Fitting a nanobody to a Vibrio DUF5991 protein

How does a binder cover a surface where charged and oily side chains lie side by side? Nonpolar groups shed their water readily, while charged groups are costly to bury without a new partner. This site on a DUF5991 domain-containing protein from Vibrio poses that problem, with glutamates, leucines and a tryptophan on its strands and loops at its edges.

The target sequence is: MNWILGILLSASFASSASVSNEWDGTYGCELDMGKSNSGLNTWSEYELKIENNSCSLTILGFQTNENIMCQSQLVDGTLNILFASYADGSFKNLYGVQVYKVNENLVQLTKENNEILTEWKSLWPGEPVSRRHKCFDKS

The starting binder, a nanobody of 113 residues, is: DVQLQASGGGSVQAGGSLRLSCVASQNVLSNNRAGWYRQVPGSQRERVALIRKDKTFYAGSVEGRFTISRDNAKNSIYLQMNNLKPEDSAVYYCRALDGNEYWGQGTQVTVSS

Predicted complex (target, then binder):
Amino acid sequence: MNWILGILLSASFASSASVSNEWDGTYGCELDMGKSNSGLNTWSEYELKIENNSCSLTILGFQTNENIMCQSQLVDGTLNILFASYADGSFKNLYGVQVYKVNENLVQLTKENNEILTEWKSLWPGEPVSRRHKCFDKS
Amino acid sequence: DVQLQASGGGSVQAGGSLRLSCVASQNVLSNNRAGWYRQVPGSQRERVALIRKDKTFYAGSVEGRFTISRDNAKNSIYLQMNNLKPEDSAVYYCRALDGNEYWGQGTQVTVSS
């Protein structure tokens, strides 16, 4: 219910905004995903910038170059990175395809001790990458 | 506008060494993600090495042979390439990311048998 979520966000809004501010900063994640059929190393790298409840995510990799605007939302100790648009304000990629819906969960981050656990949602690149592993770290 | 200037390429026999340099016209390499990428004509660009903060990452094909380093005082990154193989022949590009993406113009490396 939006009112119940709104109340939690209003009471937890100060708490959630405070915790989201604790996540402010720049984070990086680098993946090595093996070889393509042509023998080239396949790879991805992510840069996530968080400021309050907003974020941006740059993805560069083998045959990938995306710039995503996002929102960050803290729920029960888990930071959710939610799709908002591409950097040009569109909801469709360069090929006219809507890959993500607005507010679709892209990736989740959880702090454990001095480390960050990454749980891939819609951004999961597939095998051999684990859905849950240490990847993002603060710059 | 920010410019990255790559240099140090050339021709070398297999087993040889080269050192690539990339200098930035502004301070976009300090504390930012920066790296070396290579491309053979008709192929996709491949990441060779990356430096971010105090961490480095290498493509498996170059690990143990190549070393990326950074000199903040000179606004530069480097790639030391040892035990070069013909398969390392490519145009090598440097890149910096500080919210904006910057690419160097590339430098040719040719390794002969």
């Amino acid at each position: 219910m939006n009112w119940i979520l709104g109340i939690l966000l209003s009471a937890s809004f100060a708490s959630s905004a405070s915790v989201s501010n604790e996540w402010d900063g720049t984070y990086g994640c680098e993946l090595d995903m093996g070889k393509s059929n042509s023998g080239l190393n396949t790879w991805s790298e992510y840069e996530l910038k968080i400021e309050n409840n907003s974020c941006s995510l740059t993805i560069l990799g083998f045959q990938t170059n995306e710039n995503i605007m996002c929102q960050s939302q803290l729920v029960d100790g888990t930071l959710n990175i939610l799709f908002a648009s591409y950097a040009d304000g569109s909801f469709k990629n360069l090929y006219g395809v809507q890959v993500y819906k607005v507010n679709e969960n892209l990736v989740q981050l959880t702090k454990e001790n001095n480390e960050i656990l990454t749980e891939w949602k819609s951004l999961w690149p597939g095998e051999p990458v684990s859905r849950r592993h240490k990847c993002f770290d603060k710059s | 506008d920010v410019q990255l200037q790559a240099s140090g390429g050339g021709s070398v026999q297999a087993g040889g060494s080269l050192r690539l340099s990339c200098v930035a016209s502004q301070n976009v390499l300090s504390n930012n993600r920066a790296g070396w990428y290579r491309q053979v004509p008709g192929s996709q660009r491949e990441r060779v090495a990356l430096i971010r903060k105090d961490k480095t990452f290498y493509a498996g094909s170059v690990e143990g042979r190549f070393t990326i380093s950074r000199d903040n005082a000179k606004n530069s990154i480097y790639l030391q390439m040892n035990n070069l193989k013909p398969e390392d022949s490519a145009v090598y590009y440097c890149r910096a990311l500080d919210g904006n993406e910057y690419w160097g113009q590339g430098t040719q490396v040719t390794v002969s048998s």

Residues are numbered sequentially along each chain, rather than by an antibody scheme. All structures here are predicted, and every binding outcome is computed from them rather than measured. Each variant is made from the best design so far, called the baseline, and compared with it.

1. What is the predicted effect of F57->Y + L97->Y on binding? Positive. In the binder's CDR3, L97 lies against target E47, whereas the larger Y97 rests on target L60, which binder R95 ceases to lean on. Position 57 in CDR2 sits against target E30 with either ring. Elsewhere, binder Q44 gains a hydrogen bond to target Q63, and binder R47 a salt bridge to target E30. An aromatic ring plausibly suits the leucine surface, but neither substitution is tested alone. Both enter the baseline.

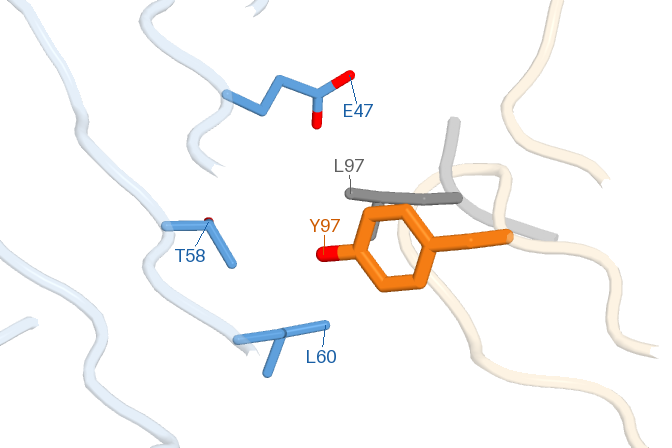
Binder L97->Y is shown with the old side chain in gray, the new one in orange, and target E47, T58 and L60 in blue. Each close-up shows one of several predicted models, with close polar atoms joined by dashes; the text counts only contacts that most of the models share.

2. With K53->R + E101->L, does the binder become less sticky toward the target? Yes, it is predicted to be less sticky. In CDR2, K53 hydrogen-bonds to the backbone of target K138 and rests against target S139, while arginine keeps only the S139 contact. Binder L101 settles onto target L60, which E101 only grazes, and binder L50 gains contact with target E45. The added packing may fail to repay the lost hydrogen bond, though either substitution could be responsible. The baseline stays.

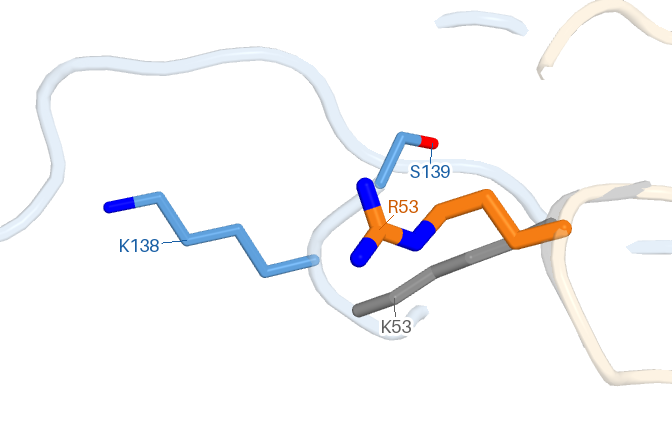
Binder K53->R is shown with target K138 and S139.

3. What is the net effect on binding when the baseline takes K53->N? A net gain is predicted. Asparagine also gives up the hydrogen bond to the backbone of target K138 and stays against target S139. That bond is therefore dispensable, which weakens it as an explanation for the previous variant. Perhaps a short, neutral side chain sits more comfortably near the target's lysine than a long, positive one, but no new contact explains the gain. N53 is carried forward.

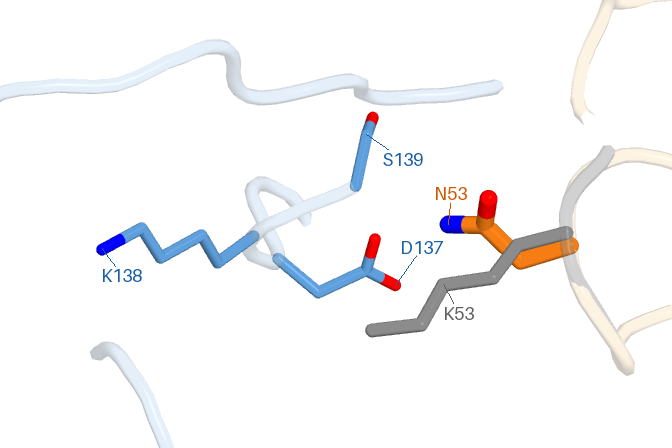
Binder K53->N is shown with target D137, K138 and S139.

4. Would you expect L29->F + N53->G to help this binder engage the target? No, it is predicted to hinder engagement. Binder position 29, in CDR1, has no lasting target contact before or after. Glycine at 53 loses the contact with target S139, although binder R52 gains a hydrogen bond to that serine and binder K55 settles against target D137. Glycine may make CDR2 too flexible, or phenylalanine may disturb CDR1, and this variant cannot tell them apart. Neither is kept.

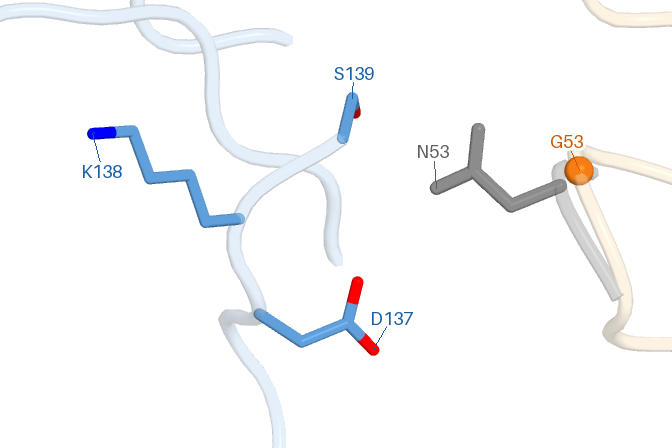
Binder N53->G is shown with target D137, K138 and S139.

5. Would you expect R52->N + K55->R to loosen the binder's hold? Yes, the predicted hold loosens greatly. In the baseline's CDR2, R52 forms salt bridges with target E30 and D137, lies against target G28 and E30, and hydrogen-bonds to the G28 backbone. Binder K55 also pairs with D137. The variant cannot be placed reliably on the target, so its contacts are unknown. Asparagine lacks arginine's charge and reach, a plausible cause, though K55->R may contribute. The baseline stands.

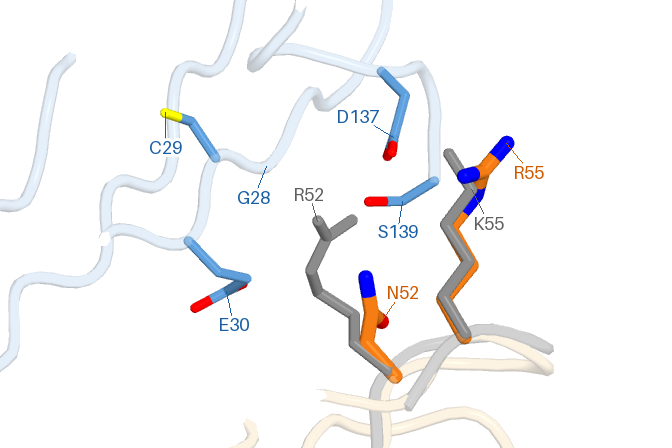
Binder R52->N + K55->R is laid onto the earlier design's pose, with target G28, C29, E30, D137 and S139.

6. What is the predicted effect of Y58->M + Y97->E on binding? Strongly negative. Binder Y58, in CDR2, only brushes target D32, while binder Y97 covers target L60. No trustworthy arrangement of the complex emerges after the change. Glutamate at 97 would replace a ring with a negative charge near a leucine and target E47, which seems unfavorable, but losing Y58 could also unsettle the binder's own structure. Both are dropped.

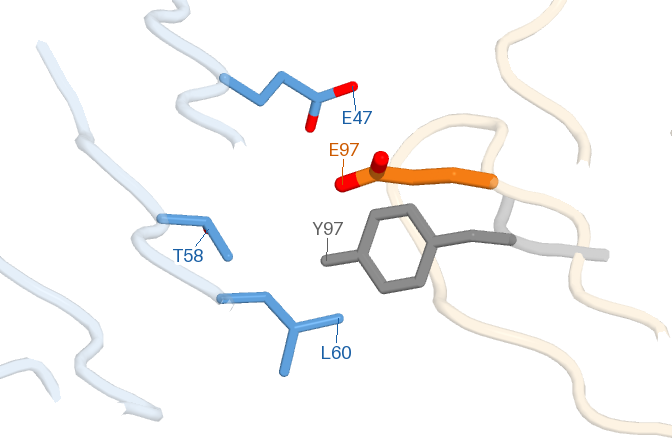
Binder Y97->E is shown with target E47, T58 and L60.

7. Does T56->I make the binder less sticky toward the target? Yes, less sticky in the prediction. Neither threonine nor isoleucine at this CDR2 position touches the target consistently, and binder Y37 even gains a hydrogen bond to target E45. The contacts do not explain the loss. The baseline keeps T56.

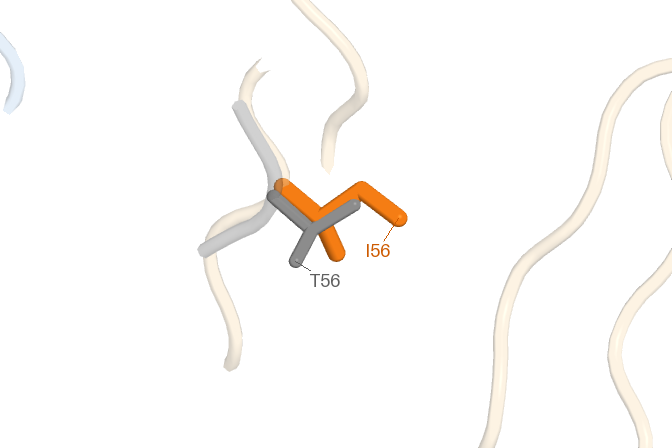
Binder T56->I is shown with no target residue close enough to be drawn.

8. What is the net effect of altering the baseline with R52->L? A large net loss in predicted binding. Leucine could offer nonpolar contact, but it cannot reproduce arginine's salt bridges to target E30 and D137 or its side chain's hydrogen bonding. The model finds no dependable docking position. Because this substitution stands alone, it shows that binder R52 matters in itself, probably by placing a positive charge between those acids. R52 stays.

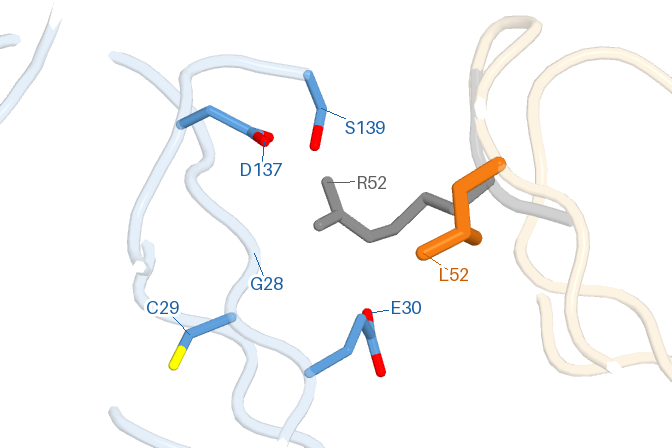
Binder R52->L is laid onto the earlier design's pose, with target G28, C29, E30, D137 and S139.

9. Would you expect R95->Q to help the binder engage the target? No, it is expected to hinder engagement severely. R95, in the binder's CDR3, forms a salt bridge with target E45, and with glutamine there the binder's placement becomes uncertain. Glutamine is polar but shorter and neutral, suggesting that polarity alone cannot replace the charge pair. The baseline is unchanged.

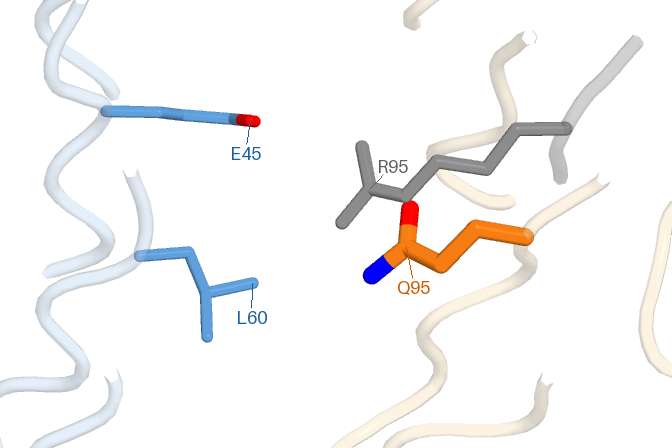
Binder R95->Q is shown with target E45 and L60.

10. Would R52->Y + N53->Y loosen the binder's hold? Yes, the modelled hold is far looser. The baseline ties binder R52 to target G28, E30 and D137 and rests binder N53 on target S139, whereas the variant has no reliable bound position. Tyrosine can donate a hydrogen bond but carries no positive charge, and adjacent rings may crowd the loop. Losing R52 could be enough, given the leucine result, though the share of Y53 is unknown. Neither is adopted.

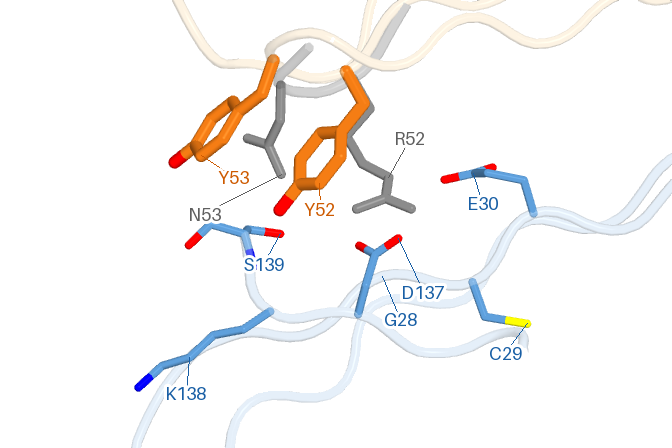
Binder R52->Y + N53->Y is laid onto the earlier design's pose, with target G28, C29, E30, D137, K138 and S139.

11. What effect does R52->L + Y97->D have on predicted binding? A strongly negative one. The binder loses the arginine that bridges target E30 and D137 along with the ring that covers target L60, and no convincing complex is modelled. R52->L is already very damaging alone, so this says little about aspartate at 97. The baseline remains.

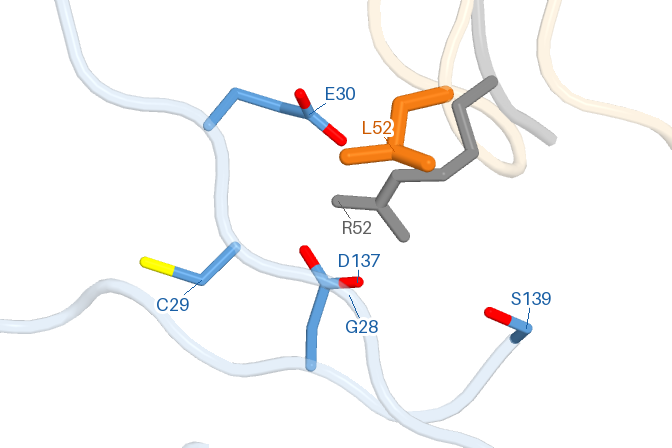
Binder R52->L is shown on the earlier design's pose beside target G28, C29, E30, D137 and S139.

12. With R95->Y, does the binder become less sticky? Yes, it is computed to be far less sticky. The salt bridge to target E45 disappears, and tyrosine only skims target E45 and L60. Binder Y37 gains a hydrogen bond to E45, which does not make up the difference. Together with the glutamine variant, this suggests that position 95 needs a positive charge that reaches the glutamate. R95 stays.

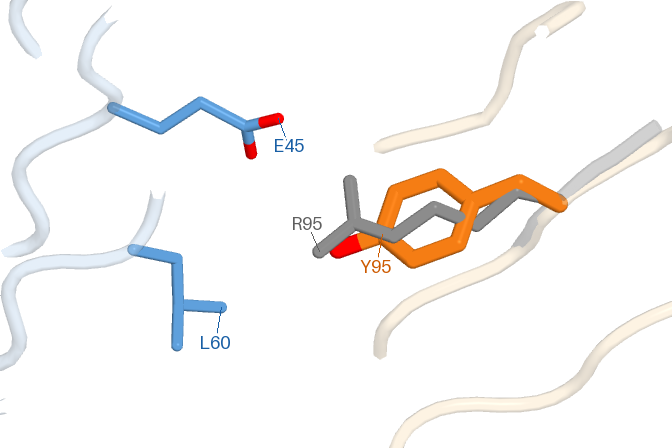
Binder R95->Y is shown with target E45 and L60.

13. What is the net effect when the baseline takes R52->Y + N53->D? A large loss in binding is predicted. The variant's placement is too uncertain to say what replaces the R52 network around target G28, E30 and D137, or the N53 contact with target S139. Removing a positive charge and adding a negative one near target D137 probably makes CDR2 a poorer electrostatic match, although the effects are not separated. Both are discarded.

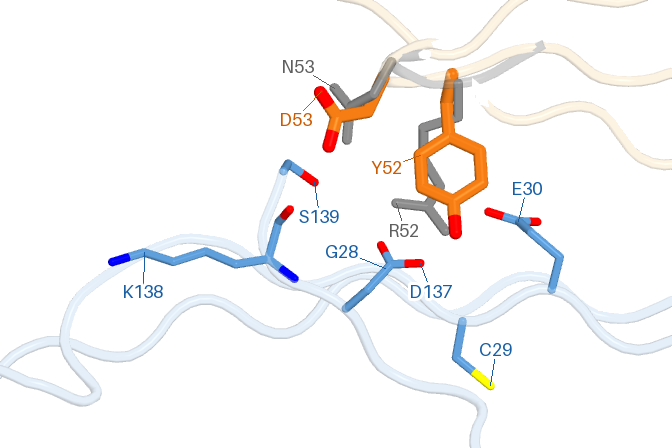
Binder R52->Y + N53->D is laid onto the earlier design's pose, with target G28, C29, E30, D137, K138 and S139.

14. Would you expect R33->L + A59->L to help engagement? No, the prediction is much weaker engagement. Binder R33, in CDR1, forms salt bridges with target E30 and E45, lies along E45, and hydrogen-bonds to the backbone of target Y46. Binder A59, in CDR2, nestles against target N41. The variant yields no credible bound structure. Leucine at 33 would remove a partner from the glutamates, and leucine at 59 may be too bulky, so either could do harm. The baseline holds.

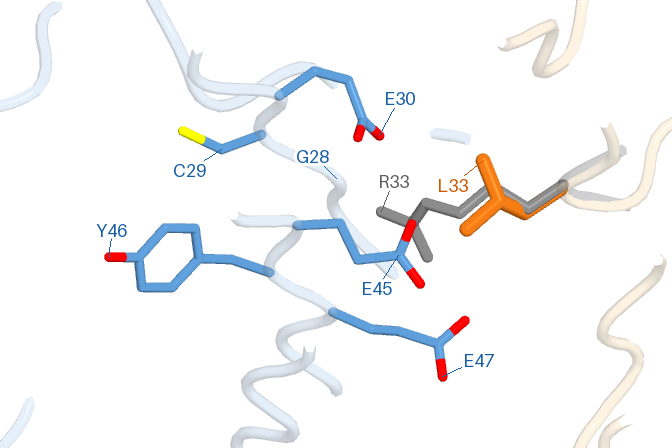
Binder R33->L is laid onto the earlier design's pose, with target G28, C29, E30, E45, Y46 and E47.

15. Would you expect L50->G + T56->I to loosen the binder's hold? No, it is predicted to tighten it. In CDR2, L50 presses against target E30, while neither G50 nor I56 keeps a regular target contact. Binder E46 gains packing against target N41, and binder R52 a hydrogen bond to target S139. Binder R47 trades its salt bridge with target E30 for a hydrogen bond to the backbone of target L31, and binder K55 loses its salt bridge with target D137. Since T56->I alone harms this same baseline, the gain points to L50->G, at least alongside I56. Removing an oily side chain beside a glutamate may let the polar neighbors fit better. Both substitutions enter the baseline.

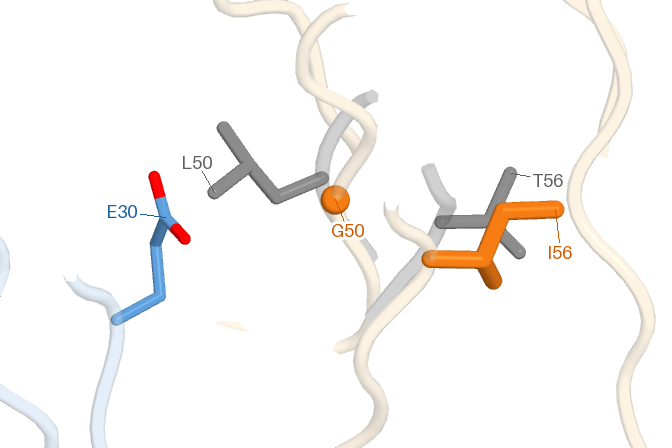
Binder L50->G + T56->I is shown with target E30.

16. What is the predicted effect of R33->K + N53->S on binding? Strongly negative. Binder K33 keeps the salt bridge and packing with target E45 but loses target E30 and the backbone of target Y46. Binder position 53 makes only glancing contact before and after. Binder Y37 and R47 gain contacts with E45, while binder Y97 shifts from target L60 to E47. Packing is also lost between binder E46 and target L40, and between binder R52 and target E30. Lysine's amine probably cannot span the partners that arginine's broad guanidinium group reaches, though serine's part is not isolated. Neither is kept.

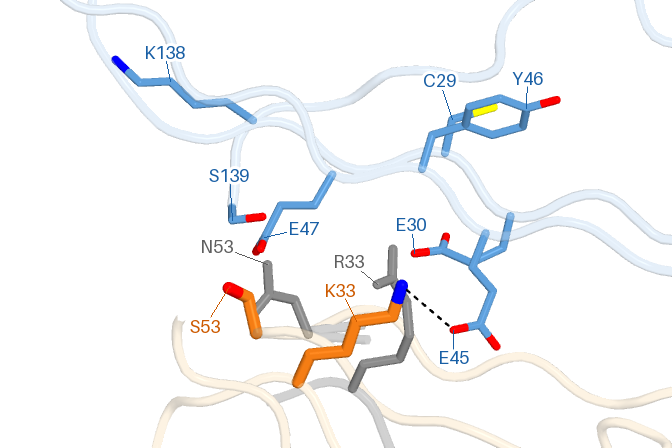
Binder R33->K + N53->S is shown with target C29, E30, E45, Y46, E47, K138 and S139.

The best design overall carries L50->G + K53->N + T56->I + F57->Y + L97->Y. It is predicted to bind far better than the start, with moderate confidence in the modelled interface.

Its sequence is: DVQLQASGGGSVQAGGSLRLSCVASQNVLSNNRAGWYRQVPGSQRERVAGIRNDKIYYAGSVEGRFTISRDNAKNSIYLQMNNLKPEDSAVYYCRAYDGNEYWGQGTQVTVSS

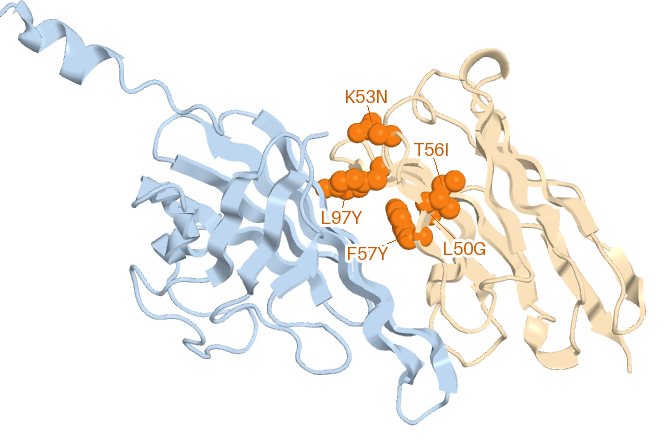
The whole final complex is shown with the target in pale blue, the binder in pale orange, and the side chains that differ from the start as orange spheres.

The predictions favor a binder that meets this target's acids with arginines: R52 for target E30 and D137, R95 for target E45, and R33 for target E30 and E45. Single substitutions support R52 and R95, while the case for R33 comes from paired ones. The binder's framework adds to the interface, with Y37 and R47 against target W43, E46 and S61 at target N41, and Q44 at target F62 and Q63, although none of these is varied.

Around that core, the predictions favor a short, neutral asparagine at binder position 53, glycine at 50 alongside I56, and the tyrosine pair at 57 and 97, with Y97 over target L60. They disfavor neutral replacements for the central arginines and, less certainly, lysine at 33 or new acids at 53 and 97.